The target is a bacterial sterol-binding protein.

Target sequence: MTTAREKMKEIGERLAARSAEASSIGGVFRFDLQGEGGGTFLVNLRDAIGVQEGDGPAACTLRLSTGDFLDLVAGKVSGQELFFGQRLTVEGDMGLALKLQALMDLLR

Starting antibody Fv, with the heavy and light chains each numbered sequentially: VH: EVQLQESGPSLVKPSQTLSLTCSVTGVSIRHLLNNWIRKFPGNKFEYMGYINYKGRTNYNPSLKSRISFTRDTSKNQFYLKLNSVTTEDTATYYCAIGILVIWGAGTTVTVSS VL: DVVMTQSPVSLPVSLGDQASISCRSSQSLVTSKGGSFLHWFLQKPGQSPKLLIYKVSNRESGVPDRFSGSGSGTDFTFKISRVEAEDLGVYFCFQQTRNPSTFGGGTKLEIK

Folding the sequences together gives this model.
């Protein structure tokens, strides 16, 4: 079972490798990943490109299960499907939320 | 910055086809709902429908026989065709993305002989 | 189609007043999971609509906290706790719970 921490470490490495593209998205996402192997993570695309475990300020907060997050990163499900299926809760900047798939594209 | 801009004719004759383009910058339309909305004289909005990330369309039933949506993700554009227009199709037409998070500026189309 | 009825059609206020706008749907907007895709927009003269509140009560970024939304089922309310001049315009509710998605008829917020 892949944990959120394990996946987020991998994501942080990919963002560092593609930092110019990451910064073109901008902003800070907070992922509140629920269930076994979950956690709270800040994905910074604004200034300190990378991933930090823990709470903090973010422009857009996304709440979903760890399993759905892993499927989202893998491209098995879209953010739109999760949102209308009420498996993804969005708080804050919906304009930044529109860029969720651009972020996912960087991670593949 | 995300921006949407509608383009197309401002005057169309009855029985002709109205064709509009929405050009999007700052975000890819590929994974978003691509929506068309119109506002009639008198401030009445009508949701016309969407085309989604799988290319599936959902049309307002009142327009289903006359309307089609397409898109070109390589140009980051999506399109509206409305056939057999009448003066009742006179409206300001808007494109929007997502759950109508960002709208274009709107383009006014008059149907008149 | 779900008919969305807004009241009042016109809401004259003095600056600093509380404003309250009602939006009623002809059918329940509660999904099987209990949420509603009911949103509020403001269109100022000469501008395109701006999203203020999504999914009943969530304020969009940059929207002042004097704006709020509430409700469930068929009855939804939008409130401004203290009206400012920049708040003037036409407010619309919009539902995406049932196809086709439909707008309310609008409420014009204007100075007495």
């Amino acid at each position: 079972m892949t944990t959120a921490r394990e996946k987020m470490k991998e994501i942080g490495e990919r963002l560092a490798a593609r930092s110019a593209e990451a910064s073109s998205i901008g902003g800070v996402f907070r992922f509140d990943l629920q269930g076994e192997g979950g956690g709270t993570f800040l994905v910074n695309l604004r200034d300190a490109i990378g991933v930090q475990e823990g709470d903090g300020p973010a422009a857009c907060t996304l709440r979903l299960s760890t399993g759905d997050f892993l499927d989202l990163v893998a491209g098995k499900v879209s953010g739109q499907e999760l949102f209308f299926g009420q498996r993804l809760t969005v708080e804050g900047d919906m304009g930044l939320a529109l860029k969720l798939q651009a972020l996912m594209d960087l991670l593949r | 910055e995300v921006q949407l801009q509608e383009s197309g004719p401002s005057l169309v004759k009855p029985s002709q086809t109205l064709s509009l383009t929405c050009s999007v910058t700052g975000v890819s339309i590929r994974h978003l709902l691509n929506n068309w909305i119109r506002k009639f004289p008198g401030n009445k909005f009508e949701y016309m429908g969407y085309i989604n990330y799988k290319g599936r369309t959902n049309y307002n039933p009142s327009l289903k026989s006359r309307i089609s949506f397409t898109r070109d993700t390589s140009k980051n554009q999506f399109y509206l065709k409305l056939n057999s227009v009448t003066t009742e199709d006179t409206a300001t037409y808007y494109c929007a993305i997502g759950i109508l998070v960002i709208w274009g500026a709107g383009t006014t189309v008059t149907v008149s002989s | 189609d779900v008919v969305m009825t807004q009241s009042p059609v016109s809401l004259p206020v003095s600056l600093g007043d509380q404003a309250s706008i009602s939006c009623r749907s002809s059918q329940s907007l509660v999904t099987s999971k209990g949420g509603s895709f009911l949103h509020w927009f403001l269109q100022k003269p000469g501008q395109s609509p701006k999203l203020l509140i999504y999914k009943v009560s969530n304020r969009e970024s940059g929207v002042p906290d004097r704006f709020s939304g509430s409700g469930s089922g068929t009855d939804f309310t939008f409130k401004i706790s203290r009206v400012e001049a920049e708040d003037l315009g036409v407010y619309f509710c919009f539902q995406q719970t049932r196809n086709p998605s439909t707008f309310g008829g609008g409420t014009k917020l204007e100075i007495k």

Every structure and binding outcome described here is a computed prediction rather than a measurement.

## Variant 1: heavy 31, light 31 and 54

The mutations are heavy His31→Arg, light Thr31→His and light Tyr54→His. In the starting design, heavy His31 rests against target Gln101, and light Thr31 hydrogen-bonds to target Gln86. Light Tyr54, a framework residue, lies on target Met94 and bonds to the backbone of target Gly92.

The variant is predicted to bind more weakly, so the starting design remains the current lead. Light His31 keeps the bond to Gln86, while light His54 meets target Phe83 and Met94 and bonds to the backbone of target Val90. Heavy Arg31 keeps Gln101 and adds a backbone bond to target Gln80, but sits near the positive target Arg108. Repulsion in this pose may contribute, as may light Lys33 losing hold of target Gly85 and Gln86.

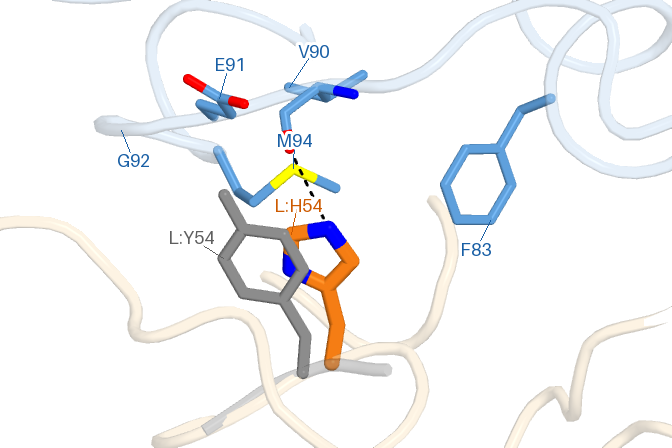
Light Tyr54→His near target Phe83, Val90, Gly92 and Met94, with the old side chain gray, the new one orange and target residues blue. Only one of the repeated predictions is pictured each time, with dashes for its possible hydrogen bonds; only those that persist from model to model count as bonds in the text.

## Variant 2: heavy 56, light 54 and 60

Light Tyr54→His now accompanies heavy Arg56→Lys and light Glu60→Gln. Heavy Arg56 has no lasting contact with the target. Light Glu60, in CDR-L2, touches target Met94 and bonds to its backbone, but also lies against the negative target Asp93.

The calculation favors this variant, and it becomes the current lead. Light Gln60 preserves the Met94 interactions, and light His54 again reaches Phe83 and the Val90 backbone. Light Ser61 gains a backbone-to-backbone bond with target Gly92, while heavy Lys56 stays clear of the target. Because light His54 also appears in the weaker first variant, relief of charge repulsion is a plausible explanation: an amide can accept the same hydrogen bond as a carboxylate without opposing Asp93.

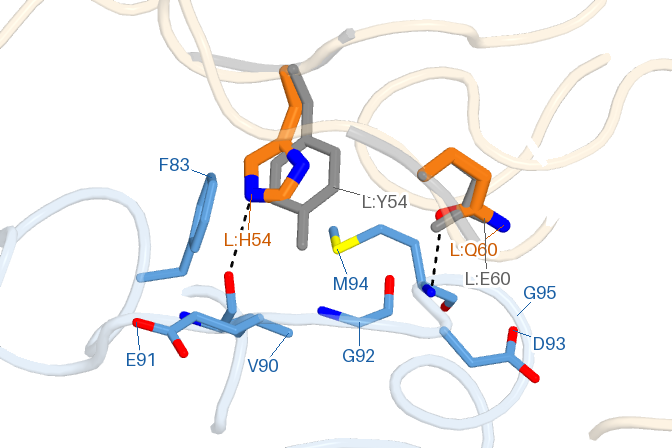
Light Glu60→Gln and Tyr54→His with target Phe83, Val90, Asp93 and Met94.

## Variant 3: heavy 33 and 53, light 37

This variant combines heavy Leu33→Ser, heavy Tyr53→Phe and light Phe37→Ala. Heavy Leu33 contacts target Phe84, and heavy Tyr53 lies against target Ser78 and Glu81, hydrogen-bonding to the latter. Light Phe37 covers target Phe83, Phe84 and Gln86.

It is expected to be a much weaker binder, and no reliable pose emerges. Serine and alanine probably leave the target's two phenylalanines poorly covered, and heavy Phe53 lacks the hydroxyl for bonding to Glu81.

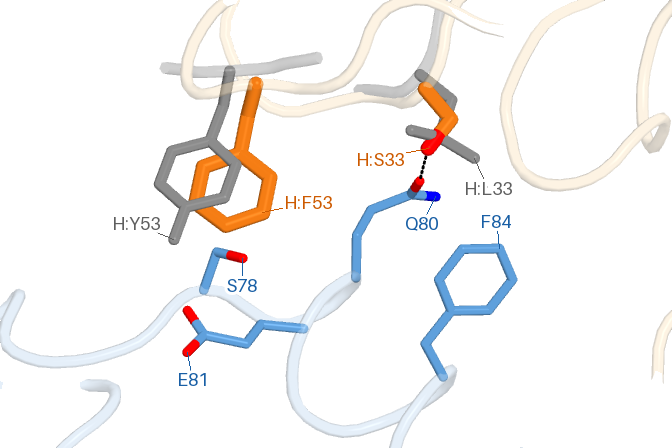
Heavy Tyr53→Phe and Leu33→Ser with target Ser78, Gln80, Glu81 and Phe84.

## Variant 4: heavy 31, light 33 and 35

Heavy His31→Lys changes the residue beside target Gln101, while light Lys33→Asn and Gly35→Asn alter CDR-L1. Light Lys33 bonds to the backbone of target Gly85 and leans on target Gln86, which light Gly35 only grazes.

Together they are predicted to diminish binding sharply, leaving the complex without a dependable arrangement. Asparagine may be too short to replace light Lys33, though the three effects cannot be separated.

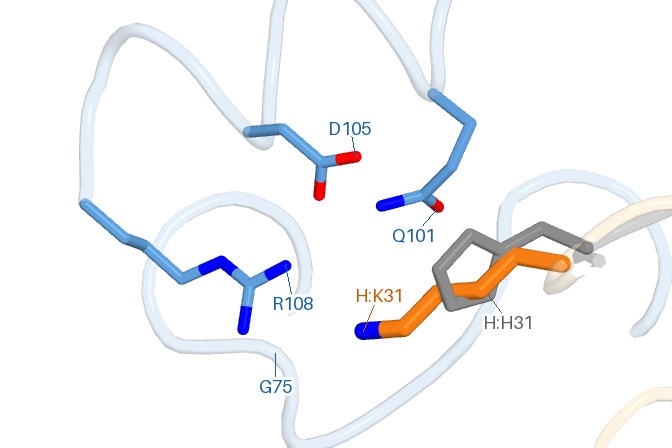
Heavy His31→Lys near target Gln101, Asp105 and Arg108.

## Variant 5: heavy 31 and 101, light 96

The mutations are heavy His31→Glu, heavy Val101→Met and light Gln96→Trp. Heavy His31 adjoins target Gln101, heavy Val101 in CDR-H3 sits on target Met94 and Leu98, and light Gln96 brushes target Phe84.

The calculation strongly disfavors the set and finds no convincing pose. Methionine and tryptophan may overfill the hydrophobic center of the interface, and the glutamate could bring negative charge near target Asp105.

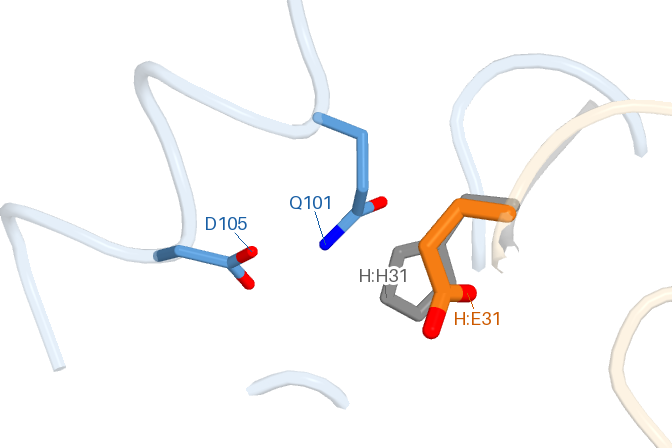
Heavy His31→Glu with target Gln101 and Asp105.

## Variant 6: heavy 33, light 55 and 61

Heavy Leu33→Met replaces a partner of target Phe84, and light Lys55→Tyr and Ser61→Ala alter CDR-L2. Light Lys55 lies along target Phe83 and hydrogen-bonds to target Gln86. Light Ser61 contacts target Gly92 and Asp93, bonding to the former through its backbone.

This variant is predicted to bind far more weakly. Heavy Met33 keeps Phe84 and adds target Gln80, but light Tyr55 scarcely reaches Gln86 and light Ala61 loses Gly92. Light His54 trades its bond to the target's Val90 backbone for one to Gly92. Losing the lysine may be costly, since its flexible chain offers both a nonpolar flank and a hydrogen-bonding tip.

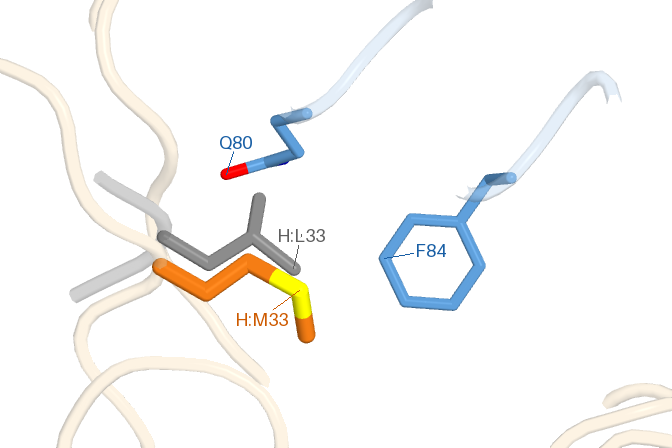
Heavy Leu33→Met beside target Gln80 and Phe84.

## Variant 7: heavy 33 and 97, light 54

Here the mutations are heavy Leu33→Phe, heavy Ile97→Met and light His54→Gln. Heavy Leu33 touches target Phe84, and heavy Ile97 touches target Leu98. Light His54 meets target Phe83 and Met94 while bonding to the Val90 backbone.

The combination is expected to reduce affinity greatly. Heavy Phe33 holds Phe84 and gains target Gln80, but heavy Met97 slips away from the target. Light Gln54 keeps Val90 and Met94 but loses Phe83. The lost nonpolar contacts suggest that a branched isoleucine and a flat ring fit these sites better than flexible chains do.

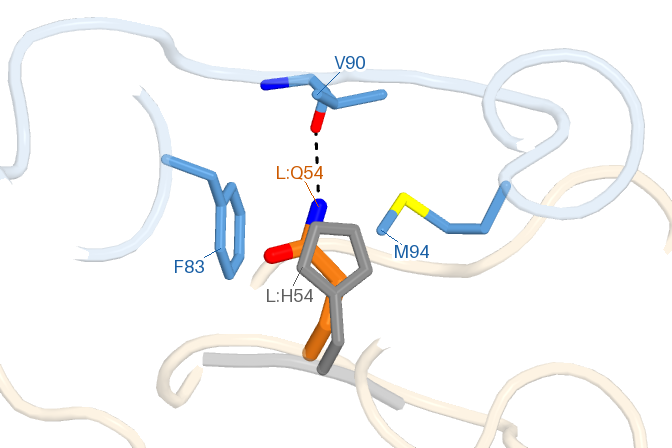
Light His54→Gln with target Phe83, Val90 and Met94.

## Variant 8: heavy 101, light 35 and 55

Heavy Val101→Leu enlarges a residue resting on target Met94 and Leu98. It comes with light Gly35→Tyr, at the fringe of target Gln86, and light Lys55→Arg, where lysine engages target Phe83 and Gln86.

Predicted binding is much weaker, and the pose becomes uncertain. All three replacements add bulk, so crowding is a reasonable guess, even though two are chemically conservative.

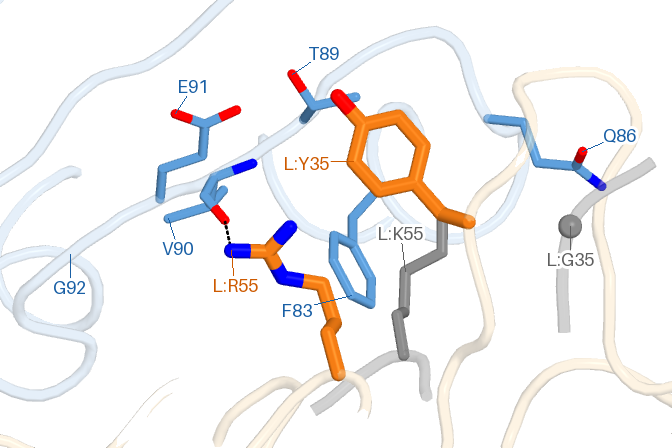
Light Lys55→Arg and Gly35→Tyr near target Phe83, Gln86 and Val90.

## Variant 9: heavy 33, light 37 and 60

Tyrosine enters through heavy Leu33→Tyr, light Phe37→Tyr and light Gln60→Tyr. Heavy Leu33 contacts target Phe84, light Phe37 spans target Phe83, Phe84 and Gln86, and light Gln60 touches target Met94 and bonds to its backbone.

The variant is heavily disfavored by the calculation, with no trustworthy binding mode. A rigid ring at light 60 probably cannot reproduce the amide's hydrogen bond, and the other tyrosines may crowd Phe84.

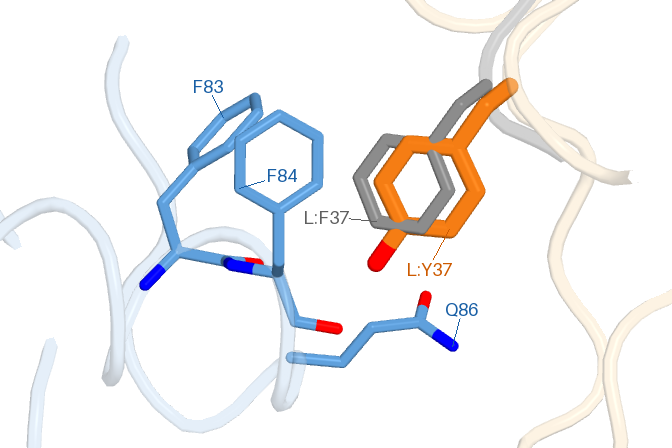
Light Phe37→Tyr, laid onto the earlier design's pose, with target Phe83, Phe84 and Gln86.

## Variant 10: heavy 32 and 99, light 37

The mutations are heavy Leu32→Pro, heavy Ile99→Trp and light Phe37→Trp. Heavy Leu32 lies on target Leu98. Heavy Ile99 nestles among target Phe83, Phe84 and Met94, and light Phe37 shares those phenylalanines as well as touching target Gln86.

A far weaker binder is expected, and the prediction settles on no firm pose. Two tryptophans may be too much for the same patch, while proline could distort CDR-H1.

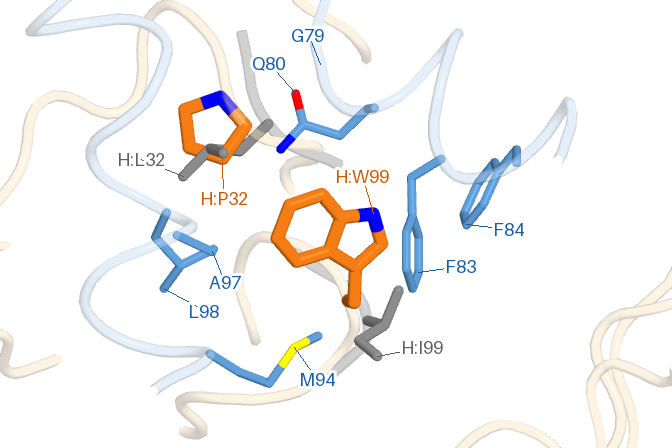
Heavy Ile99→Trp and Leu32→Pro near target Phe83, Phe84, Met94 and Leu98.

## Variant 11: heavy 98, light 33 and 61

This variant carries heavy Gly98→Val, light Lys33→Thr and light Ser61→Lys. Heavy Gly98, in CDR-H3, skims target Gln80 and Leu98. Light Lys33 engages target Gly85 and Gln86, and light Ser61 lies against target Gly92 and Asp93.

The mutations are predicted to diminish binding severely, and no credible pose results. Any attraction between light Lys61 and Asp93 is apparently insufficient. Valine may not fit where glycine sits, and threonine lacks the reach of light Lys33.

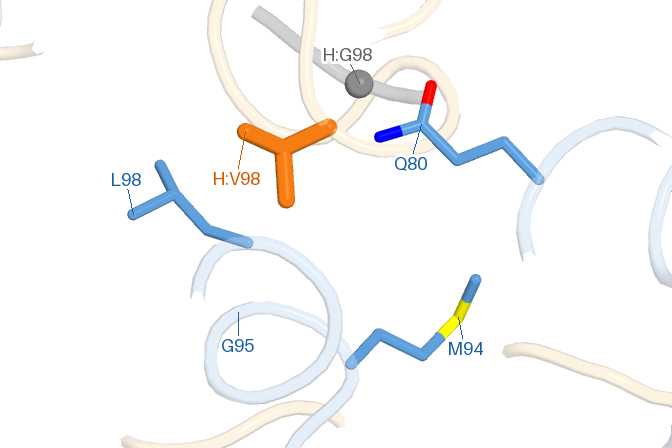
Heavy Gly98→Val with target Gln80, Met94, Gly95 and Leu98.

## Variant 12: heavy 98, light 37 and 61

Heavy Gly98→Ser joins light Phe37→Tyr and Ser61→Tyr. The glycine lightly contacts target Gln80 and Leu98, the phenylalanine covers target Phe83, Phe84 and Gln86, and the serine adjoins target Gly92 and Asp93.

The variant is predicted to bind more weakly than the current lead. Light Tyr37 nevertheless adds hydrogen bonds to the backbone of the residues it covers, and light Tyr61 keeps the serine's contacts. Heavy Ser98 only brushes Leu98, and heavy Ile102 loses its contact with that residue. Even a small side chain at heavy 98 may displace CDR-H3, and new hydrogen bonds need not repay the cost of burying a hydroxyl.

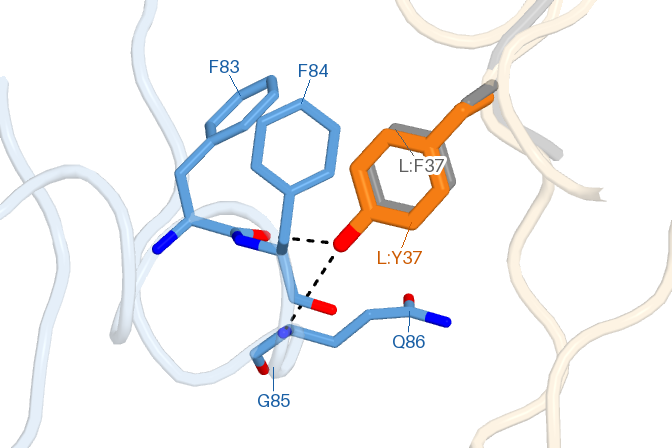
Light Phe37→Tyr against target Phe83, Phe84, Gly85 and Gln86.

## Variant 13: heavy 31 and 100, light 31

Heavy His31→Arg and light Thr31→His return, now with heavy Leu100→Pro. Heavy His31 contacts target Gln101, light Thr31 bonds to target Gln86, and heavy Leu100 has no persistent partner on the target.

This combination is predicted to boost binding and becomes the current lead. Heavy Arg31 spans target Ser78 and Gln101, without the close approach to target Arg108 seen earlier. Heavy Leu32 and the backbone of heavy Leu33 engage target Gln80. Light His31 rests on Gln86, which gains a bond from the backbone of light Gly34.

Heavy Pro100 makes no steady contact but may stiffen CDR-H3 in a useful shape. Since both position 31 mutations also occur in the first variant, their value seems to depend on the surrounding sequence.

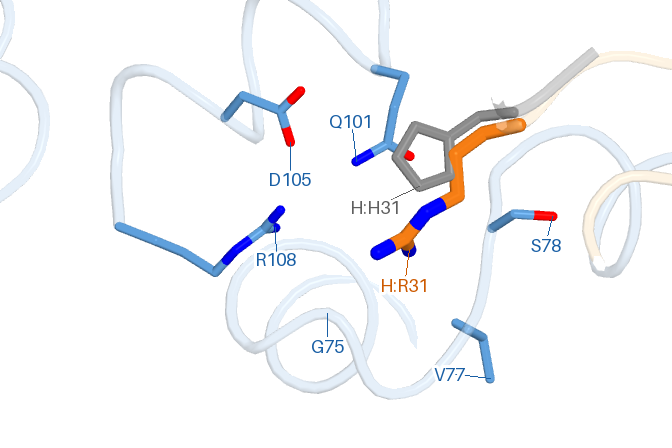
Heavy His31→Arg with target Ser78, Gln101, Asp105 and Arg108.

## Variant 14: heavy 53 and 98, light 34

The mutations are heavy Tyr53→Arg, heavy Gly98→Glu and light Gly34→Ala. Heavy Tyr53 now lies on target Gln80 and Glu81, heavy Gly98 grazes target Gln80 and Leu98, and light Gly34 bonds to target Gln86 through its backbone.

Affinity is expected to fall steeply, with no well-defined pose. Arginine might pair with Glu81 but sacrifices the aromatic ring. Glutamate probably puts charge and bulk into a tight, nonpolar spot, and alanine may strain CDR-L1.

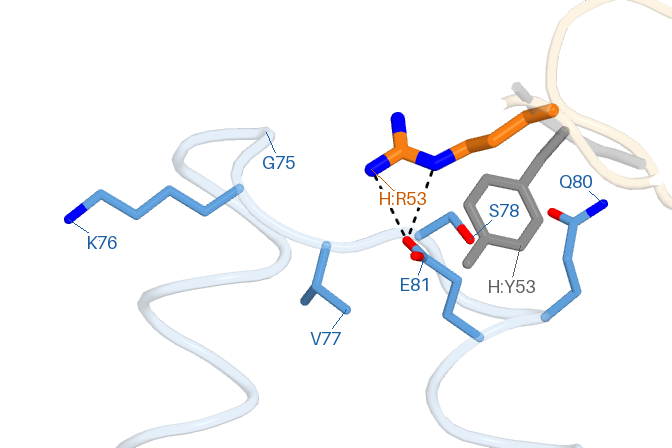
Heavy Tyr53→Arg near target Ser78, Gln80 and Glu81.

## Variant 15: heavy 31, light 31 and 60

Heavy Arg31→His and light Gln60→Glu restore starting residues, alongside light His31→Asn. Heavy Arg31 touches target Ser78 and Gln101, and light His31 touches target Gln86. Light Gln60 contacts target Asp93 and Met94, bonding to the latter's backbone.

The calculation disfavors this variant. Heavy His31 loses Ser78, light Asn31 and Gly34 both let go of Gln86, and light Glu60 again sets a negative charge beside Asp93. These changes probably outweigh a new salt bridge between heavy Arg30 and target Asp105. The result fits a preference for a neutral residue at light 60 without isolating it.

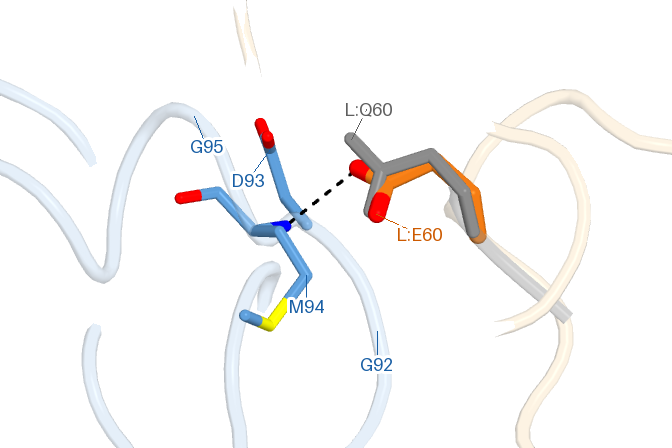
Light Gln60→Glu with target Gly92, Asp93, Met94 and Gly95.

## Variant 16: heavy 30 and 57, light 35

Heavy Arg30→Lys and Thr57→Ile change residues that have no stable target contact in the current lead. Light Gly35→Asn changes one at the edge of target Gln86.

The variant is predicted to bind more tightly and is carried forward. The backbone of light Asn35 takes over the Gln86 bond from light Gly34. Heavy Lys30 and Ile57 stay off the target, but in CDR-H2, heavy Tyr53 gains target Phe84 and heavy Lys54 reaches target Glu81. A subtle reshaping of that loop may explain the gain. Light Asn35 also occurs in variant 4, so the loss there may stem from its companions or its context.

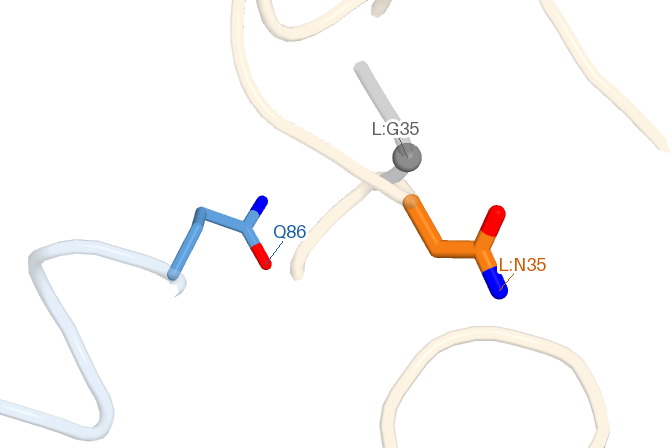
Light Gly35→Asn beside target Gln86.

## The resulting design

Variant 16 is the best design overall, with a confidently modelled interface, and is predicted to bind far more tightly than the start. It carries heavy Arg30→Lys, His31→Arg, Arg56→Lys, Thr57→Ile and Leu100→Pro, together with light Thr31→His, Gly35→Asn, Tyr54→His and Glu60→Gln.

Its sequence: VH: EVQLQESGPSLVKPSQTLSLTCSVTGVSIKRLLNNWIRKFPGNKFEYMGYINYKGKINYNPSLKSRISFTRDTSKNQFYLKLNSVTTEDTATYYCAIGIPVIWGAGTTVTVSS VL: DVVMTQSPVSLPVSLGDQASISCRSSQSLVHSKGNSFLHWFLQKPGQSPKLLIHKVSNRQSGVPDRFSGSGSGTDFTFKISRVEAEDLGVYFCFQQTRNPSTFGGGTKLEIK

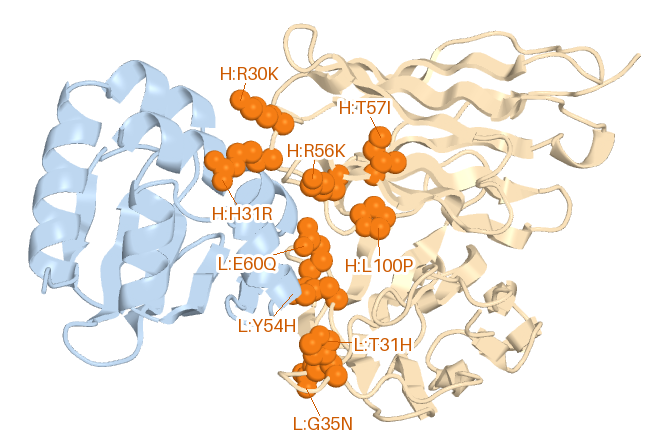
The whole final complex, with the target pale blue, the binder pale orange and the side chains that differ from the start as orange spheres.

## What this target wants from a binder

The predictions favor a close hydrophobic fit over the target's helical residues Phe83, Phe84, Met94 and Leu98. Branched aliphatic side chains supply it at heavy Leu32, Leu33, Ile97, Ile99, Val101 and Ile102, with rings at heavy Tyr53 and light Phe37 and His54. Glycine is favored at heavy 98, where every replacement belongs to a variant with weaker predicted binding.

Around this core, the calculations favor polar partners. Target Gln86 is held by light His31, the long lysines at light 33 and 55, and the backbone of light Asn35. The target's backbone at Val90, Gly92 and Met94 bonds to light His54, Ser61 and Gln60, respectively. Heavy Arg31 reaches target Ser78 and Gln101, and heavy Lys54 forms a salt bridge with target Glu81.

The predictions argue against enlarging or hollowing out the core, shortening the lysines near target Gln86, and placing an acid beside target Asp93. Because every variant changes several residues, these preferences are inferred from combinations. Each favored combination leaves the core's aliphatic contacts and light Phe37 in place while adjusting the rim and residues outside the contact surface.